Side-chain replacements in a minibinder against an Hsp90 activator homologue

The target is the Activator of Hsp90 ATPase homologue 1/2-like C-terminal domain-containing protein from Actinomycetes.

Target sequence: MTDTATRSINHAQFTIEREVPVAPAVAFQAFADPAIKSKWFGGEEGWELTEASADFRVGGIEINEGIFQETVTSRFVATYTDIVDNERLVYTYDMWLNGAHISTSVATWEFEPTSTGTKLTLVEFGAHLDGHDTGAQREEGTRELVAALGKYLESVA

Starting binder sequence: MSKEEMREAVLILKELTAALEIAGLISPEKAAEFMRRAQESKDSAEQAVELYEKIKEIGKGFGSGRFFTILFNWLMHFFEQFKAKWEAEKQ

Computed backbone of the complex, before any changes:
């Protein structure tokens, strides 16, 4: 598919909160351990995962790449910019579809202890390029990602 | 609408249909129907747009995650460009 560009940038921010019934250290480990992260991030039905790696440290890179029905390649590349164990995680990330750069974003996660577990707060800011998607569309899909994380954490609670 | 534009629109409809089936939003039988309709629309932008609108409505039910949602919206983005051009030419 060929994008005949009208150049634009859509700027957006959204916030997603979720209570999970595990301690902050358990919730944080779902990001810090690539083997655990693979259980809730990526690997969706219909996608052939061609690369998945993470170097979980400030300055480290995470890559997730898959191909859908041998036709569209999705590439996610993140750089971890701030890590406070069990409390906070910040990363920037880029997305490509078939080599077209569709967005650059900042994601911030906070892990707040509660009487019953952890309150997860994701705030994400994005620059969505050339109409490939919008912040509202990204929020929609990201709510499903947070739900998958929540379901995983509930399963190990 | 050029023959090349119609060919691209048909391809997008087929990929959207495959996505709906994989996400479990339509049965294999409905997917086969949509594939036939996509191919039959190769000479009619109106028929292609009619199928697209049906696919779009079904797709509001969401698939299996973040990458599926990004893919589906990206394919729709290209079809919306086709639709907008067809509507402008019709006006």
């Amino acid at each position: 598919m060929t994008d005949t560009a009208t150049r634009s940038i859509n700027h957006a921010q959204f916030t997603i909160e979720r209570e999970v019934p595990v301690a902050p250290a358990v919730a944080f480990q779902a990001f810090a351990d690539p083997a655990i992260k693979s259980k809730w991030f990526g690997g969706e039905e219909g996608w052939e995962l061609t690369e998945a790696s993470a170097d979980f440290r400030v300055g480290g890179i995470e890559i997730n790449e898959g191909i859908f029905q041998e036709t569209v390649t999705s590439r996610f590349v993140a750089t971890y910019t701030d890590i406070v164990d069990n409390e906070r995680l910040v990363y920037t990330y880029d997305m490509w579809l078939n080599g077209a750069h569709i967005s650059t974003s900042v994601a911030t996660w906070e892990f707040e202890p509660t009487s019953t577990g952890t309150k997860l707060t994701l705030v994400e800011f994005g620059a969505h390029l050339d109409g490939h998607d919008t912040g509202a569309q990204r929020e929609e899909g990201t709510r499903e990602l947070v739900a998958a994380l929540g379901k995983y954490l509930e399963s190990v609670a | 609408m050029s023959k090349e534009e119609m060919r691209e629109a048909v391809l997008i409809l087929k990929e959207l249909t495959a996505a709906l089936e994989i996400a479990g939003l339509i049965s294999p039988e409905k997917a086969a129907e949509f594939m036939r309709r996509a191919q039959e629309s190769k000479d009619s932008a109106e028929q292609a747009v009619e199928l697209y609108e049906k696919i779009k409505e079904i797709g509001k039910g969401f698939g299996s995650g973040r990458f599926f949602t990004i893919l589906f919206n990206w394919l729709m983005h290209f079809f919306e460009q086709f639709k907008a051009k067809w509507e402008a030419e019709k006006q």

All structures and binding effects described here are inferred by computation, not measured.

1. The first candidate has phenylalanine in place of Arg66, in binder helix 4. The arginine bonds to target Glu44, Tyr93 and Glu124 and touches Gly141 and Leu145, but lies near the like-charged Arg138. Predicted affinity is far higher than for the starting design, so this candidate becomes the reference, the best design so far and the basis for subsequent replacements. The ring keeps the backbone hydrogen bond to target Glu44 and nestles against Phe41, Arg138, Gly141, Thr142 and Leu145. Nonpolar packing and relief of charge repulsion probably outweigh the lost polar bonds.

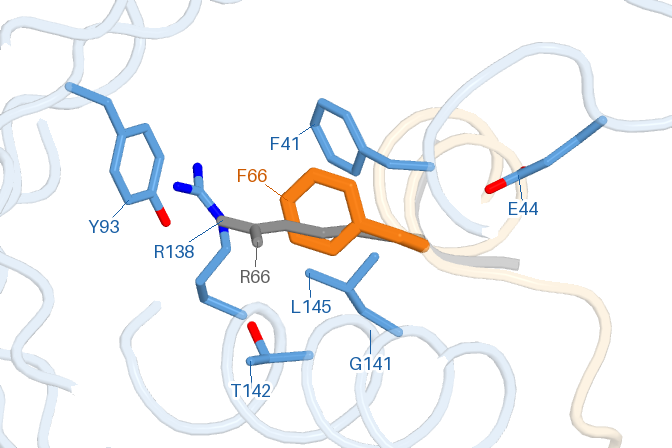
Phenylalanine (orange) in place of Arg66 (gray), with target residues including Phe41, Arg138 and Leu145 (blue). These views use one predicted model apiece and draw its polar contacts as dashes; the text goes by what most predictions agree on, which may be fewer bonds.

2. Helix 4 receives tryptophan in place of Leu71, which touches target Trp47, Phe68 and Val72, and leucine in place of Phe78, which meets target Met1, Thr2 and Asp3. Predicted binding is greatly reduced. Trp71 keeps the same partners, but Leu78 makes no lasting contact, and binder Ala19 and Ile22 lose some packing. Crowding by tryptophan, loss of the phenyl ring, or both could be responsible.

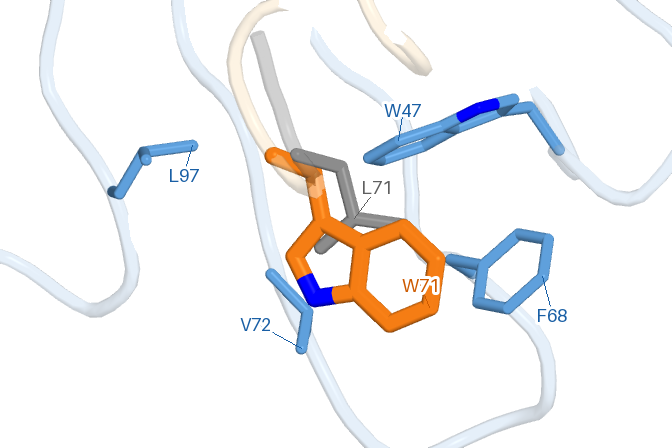
Tryptophan in place of Leu71, with target Trp47, Phe68 and Val72.

3. This candidate has arginine in place of Glu8, a helix 1 residue hydrogen-bonded to target Thr2, and tryptophan in place of Phe66, beside target Phe41 and Leu145. Predicted binding is essentially unchanged. Trp66 additionally reaches target Phe76, Tyr93 and Met95 and hydrogen-bonds to Thr142, while Arg8 disengages and binder Asn73 loses a bond to target Glu140. Gains and losses may cancel.

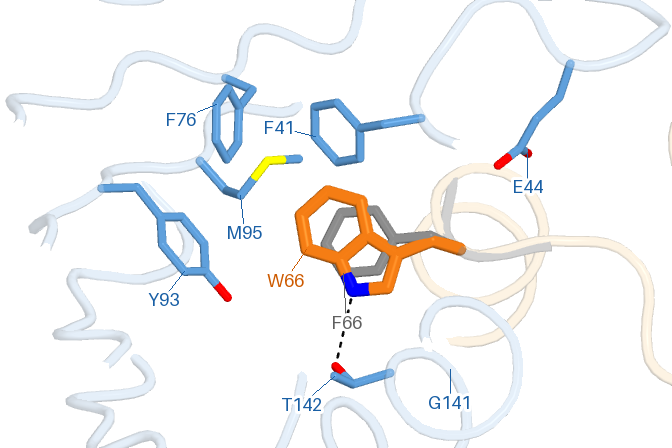
Tryptophan in place of Phe66, with target Phe76, Tyr93, Met95 and Thr142.

4. Histidine in place of Ala19, which touches target Phe68, accompanies lysine in place of His77, which contacts target Gly131 and His132. The candidate matches the reference in silico. Both positions keep their neighbors, although the hydrogen bond to the Gly131 backbone disappears, as does packing by binder Phe78. Those contacts may be dispensable.

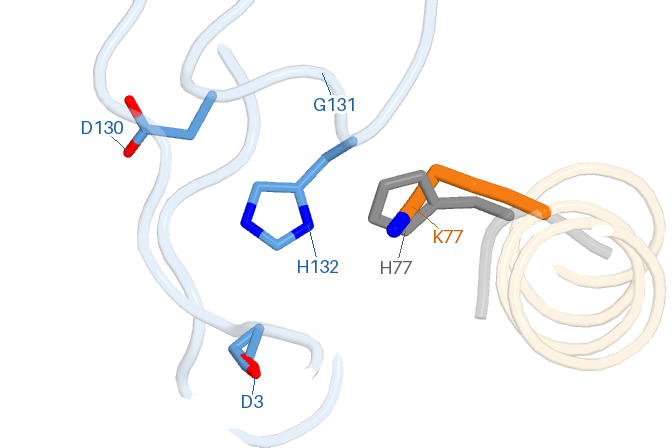
Lysine in place of His77, with target Gly131 and His132.

5. Helix 1 takes tyrosine in place of Glu15, which only grazes target Phe68 and Thr71. Predicted affinity stays about level. The ring rests on target Met1 and Thr71, contacts that apparently add little.

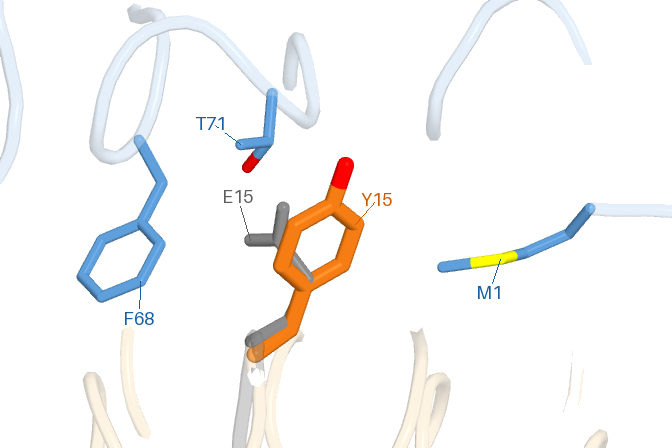
Tyrosine in place of Glu15, with target Met1, Phe68 and Thr71.

6. Threonine stands in place of Gln81, a helix 4 residue hydrogen-bonded to target Asp3. There is no appreciable change in predicted binding. The shorter side chain finds no stable partner, suggesting that this bond contributes little.

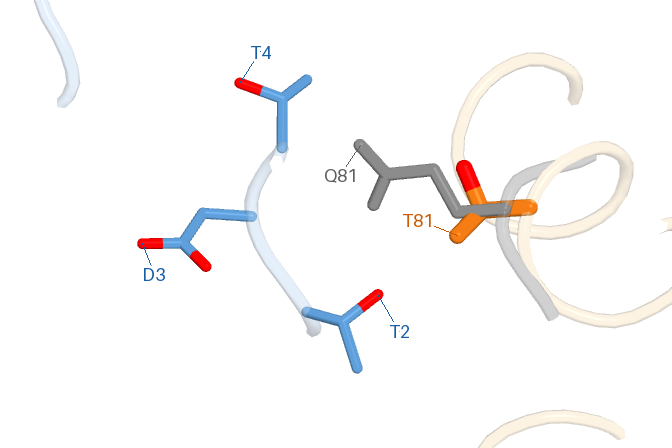
Threonine in place of Gln81, with target Thr2, Asp3 and Thr4.

7. Helix 4 carries histidine in place of Phe67 and phenylalanine in place of Trp74. Phe67 sits among target Phe41, Gly42, Glu44, Trp47, Asn64, Phe76 and Met95; Trp74 touches target Met1, Val72, Leu97 and Asn98 and hydrogen-bonds to His132. The candidate severely underperforms in silico. Its position on the target cannot be modelled reliably, so new contacts are unknown, but either original ring may be an anchor.

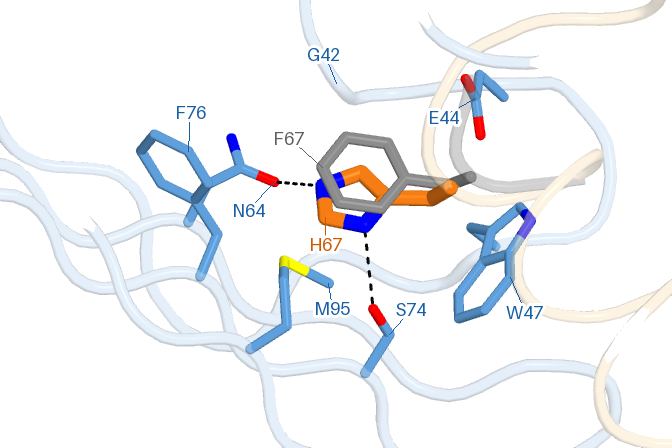
Histidine in place of Phe67, with target Trp47, Phe76 and Met95.

8. Next comes tyrosine in place of Phe66, whose ring lies between target Phe41 and the helix bearing Arg138 and Leu145. Predicted affinity is similar to that of the reference. Tyrosine retains the contacts except that with target Arg138, suggesting that an aromatic ring matters here more than its exact identity.

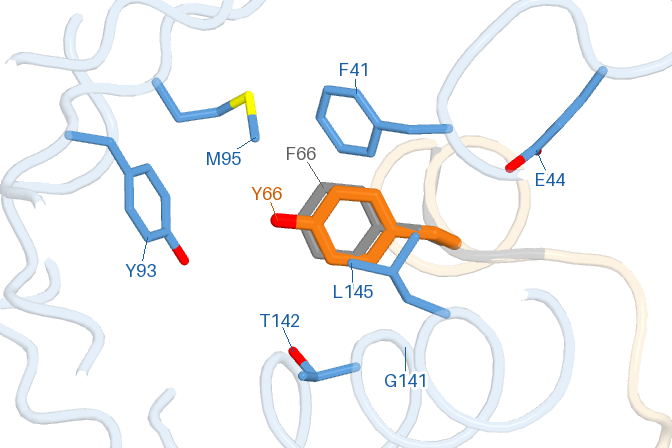
Tyrosine in place of Phe66, with target Phe41, Thr142 and Leu145.

9. Glutamine in place of Glu15, at the fringe of target Phe68 and Thr71, is paired with asparagine in place of Phe67, in the pocket lined by target Phe41, Trp47, Phe76 and Met95. Predicted binding is reduced. Gln15 remains peripheral, while Asn67 hydrogen-bonds to target Glu44 and Ser74 but gives up most of the ring's packing. Polar bonds seem a poor substitute for filling this pocket.

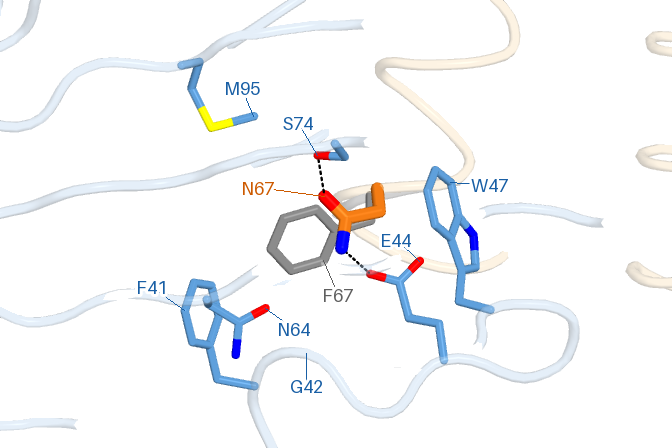
Asparagine in place of Phe67, with target Glu44, Trp47 and Ser74.

10. This candidate has threonine in place of Glu15, which skims target Phe68 and Thr71, and lysine in place of Gly63, a loop residue just reaching target Glu144. It outperforms the reference in silico, and both replacements are carried forward. Thr15 settles against target Phe68 and Lys63 against target Glu144. Closer packing or complementary charge may help, but neither replacement can be credited alone.

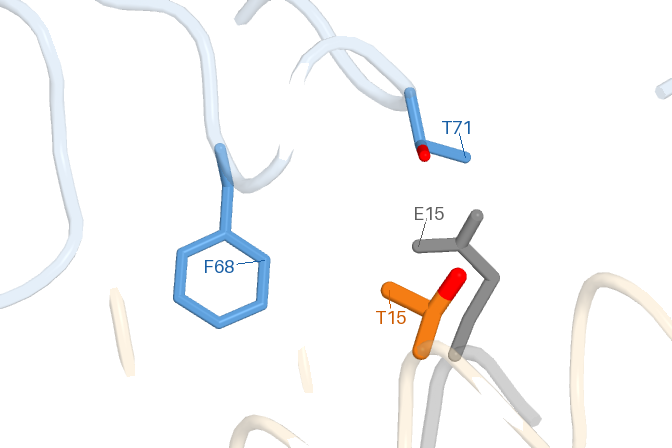
Threonine in place of Glu15, with target Phe68 and Thr71.

11. Valine appears in place of Phe67, in the pocket around target Trp47, and in place of Leu75, which touches target Met1. Predicted affinity is much lower. Val75 preserves its contact, whereas Val67 retains only the packing against target Trp47 and the backbone bond to Glu44. An underfilled pocket is the likely cause, though the effects are not separated.

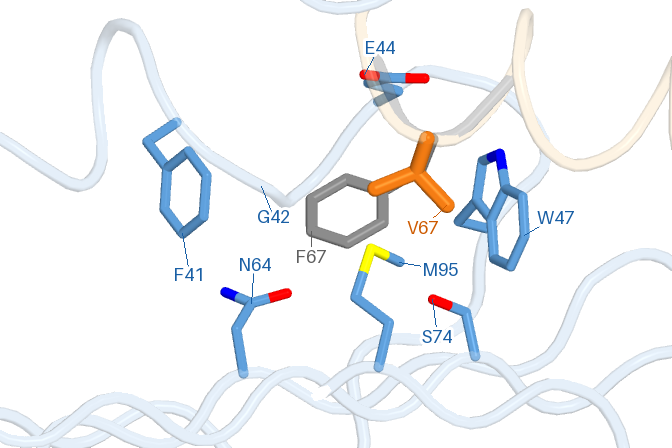
Valine in place of Phe67, with target Phe41, Trp47 and Met95.

12. Helix 4 takes serine in place of the binder's own Phe68, whose only contact is a backbone hydrogen bond to target Glu44. Predicted binding is improved, making this the new reference. Serine keeps that bond and adds hydrogen bonds to target Glu44 and Trp47. Its small hydroxyl group probably exploits polar partners that the ring cannot.

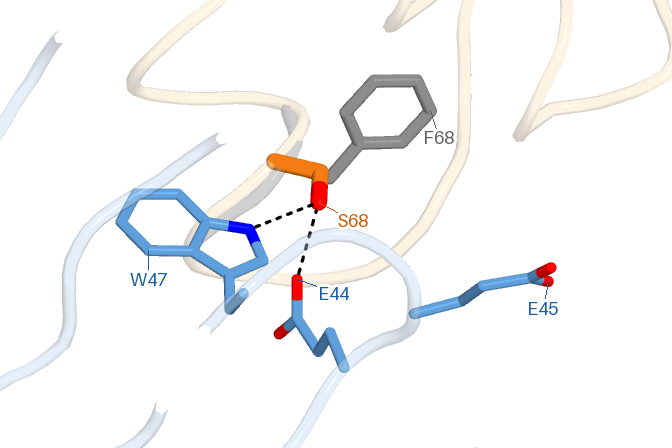
Serine in place of binder Phe68, with target Glu44, Glu45 and Trp47.

13. Serine in place of Phe67, amid target Phe41, Trp47 and Met95, is combined with methionine in place of Trp74, which spans target Val72, Leu97 and His132. In silico, the candidate underperforms by a wide margin. Ser67 bonds to target Glu44 but rests only against Trp47; Met74 keeps just target Leu97 and His132, without the hydrogen bond. Lost packing at either site could explain the decline.

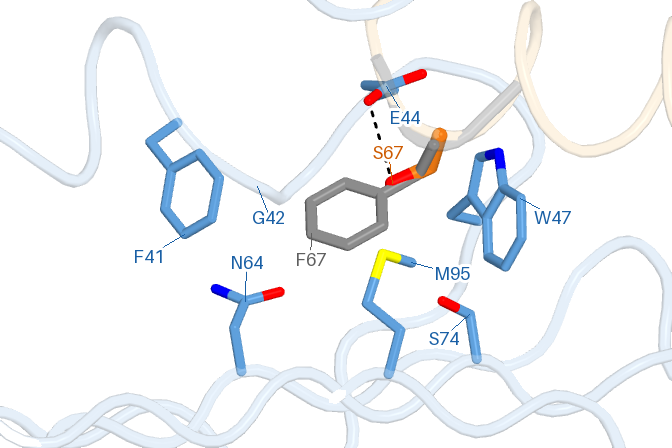
Serine in place of Phe67, with target Glu44, Trp47 and Met95.

14. Helix 1 has glycine in place of Ala18, which touches target Gln69. Predicted binding holds steady. Glycine merely brushes target Phe68 and Gln69, so the methyl group appears to matter little.

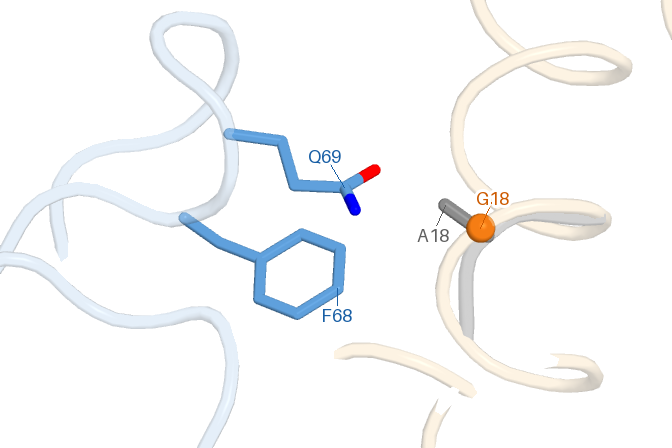
Glycine in place of Ala18, with target Phe68 and Gln69.

15. Asparagine in place of Thr69 alters a helix 4 residue lying against target Glu140 and Gly141. Candidate and reference perform alike in silico. Asn69 keeps only the Gly141 contact, and small gains and losses elsewhere may balance.

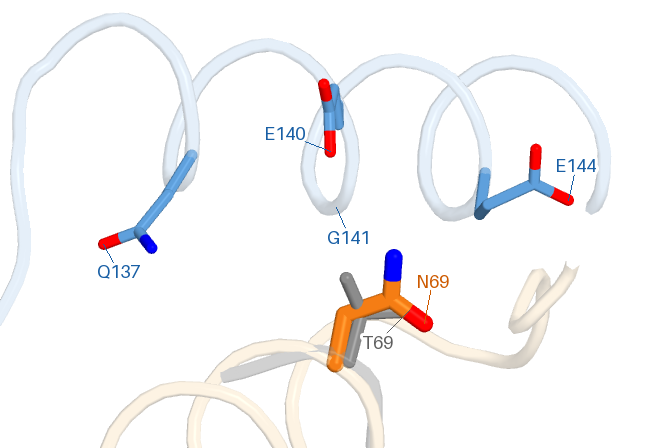
Asparagine in place of Thr69, with target Glu140 and Gly141.

16. Tyrosine in place of Gly65, a loop residue lightly touching target Glu44, Gly141 and Glu144, comes with arginine in place of Asn73, which contacts target Gln137. Predicted affinity is lower. Tyr65 leans on target Glu44 and Glu144, and Arg73 forms a salt bridge with target Glu140, but binder Phe66 loses target Gly141 and Thr142. The added bulk may displace that ring.

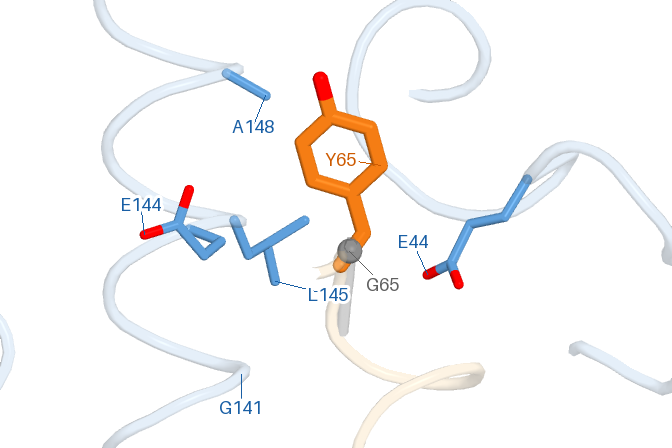
Tyrosine in place of Gly65, with target Glu44, Gly141 and Glu144.

The best design overall is candidate 12, with predicted affinity far above that of the start. It carries threonine in place of Glu15, lysine in place of Gly63, phenylalanine in place of Arg66 and serine in place of Phe68.

Final binder sequence: MSKEEMREAVLILKTLTAALEIAGLISPEKAAEFMRRAQESKDSAEQAVELYEKIKEIGKGFKSGFFSTILFNWLMHFFEQFKAKWEAEKQ

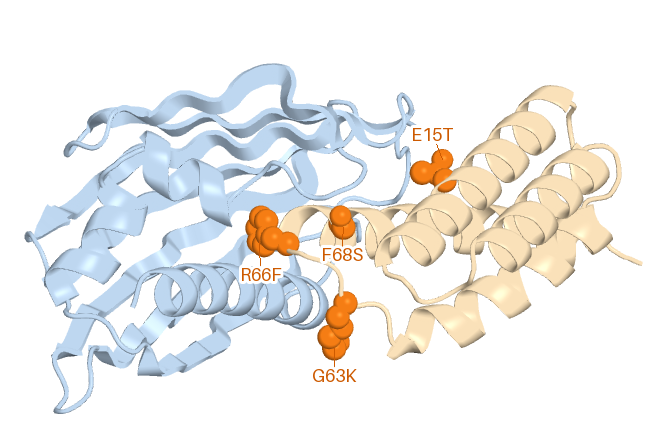
The final complex, with the target pale blue, the binder pale orange and side chains differing from the start as orange spheres.

The predictions favor an interface carried by binder helix 4. Position 66 suits an aromatic ring, with phenylalanine and tyrosine comparable. Position 67 favors phenylalanine in the pocket around target Trp47: every candidate lacking it underperforms, although each also has a second replacement. Serine at binder position 68 supplies hydrogen bonds to target Glu44 and Trp47. Binder Leu71, Trp74 and Phe78 seem worth retaining, and Thr15 and Lys63 are favored together, all on the evidence of paired replacements.

Binder positions 18, 69 and 81 tolerate the changes tried. The predictions argue against arginine at 66, smaller or polar side chains at 67, and possibly extra bulk at 65, 71 or 73, where it may disturb neighboring contacts.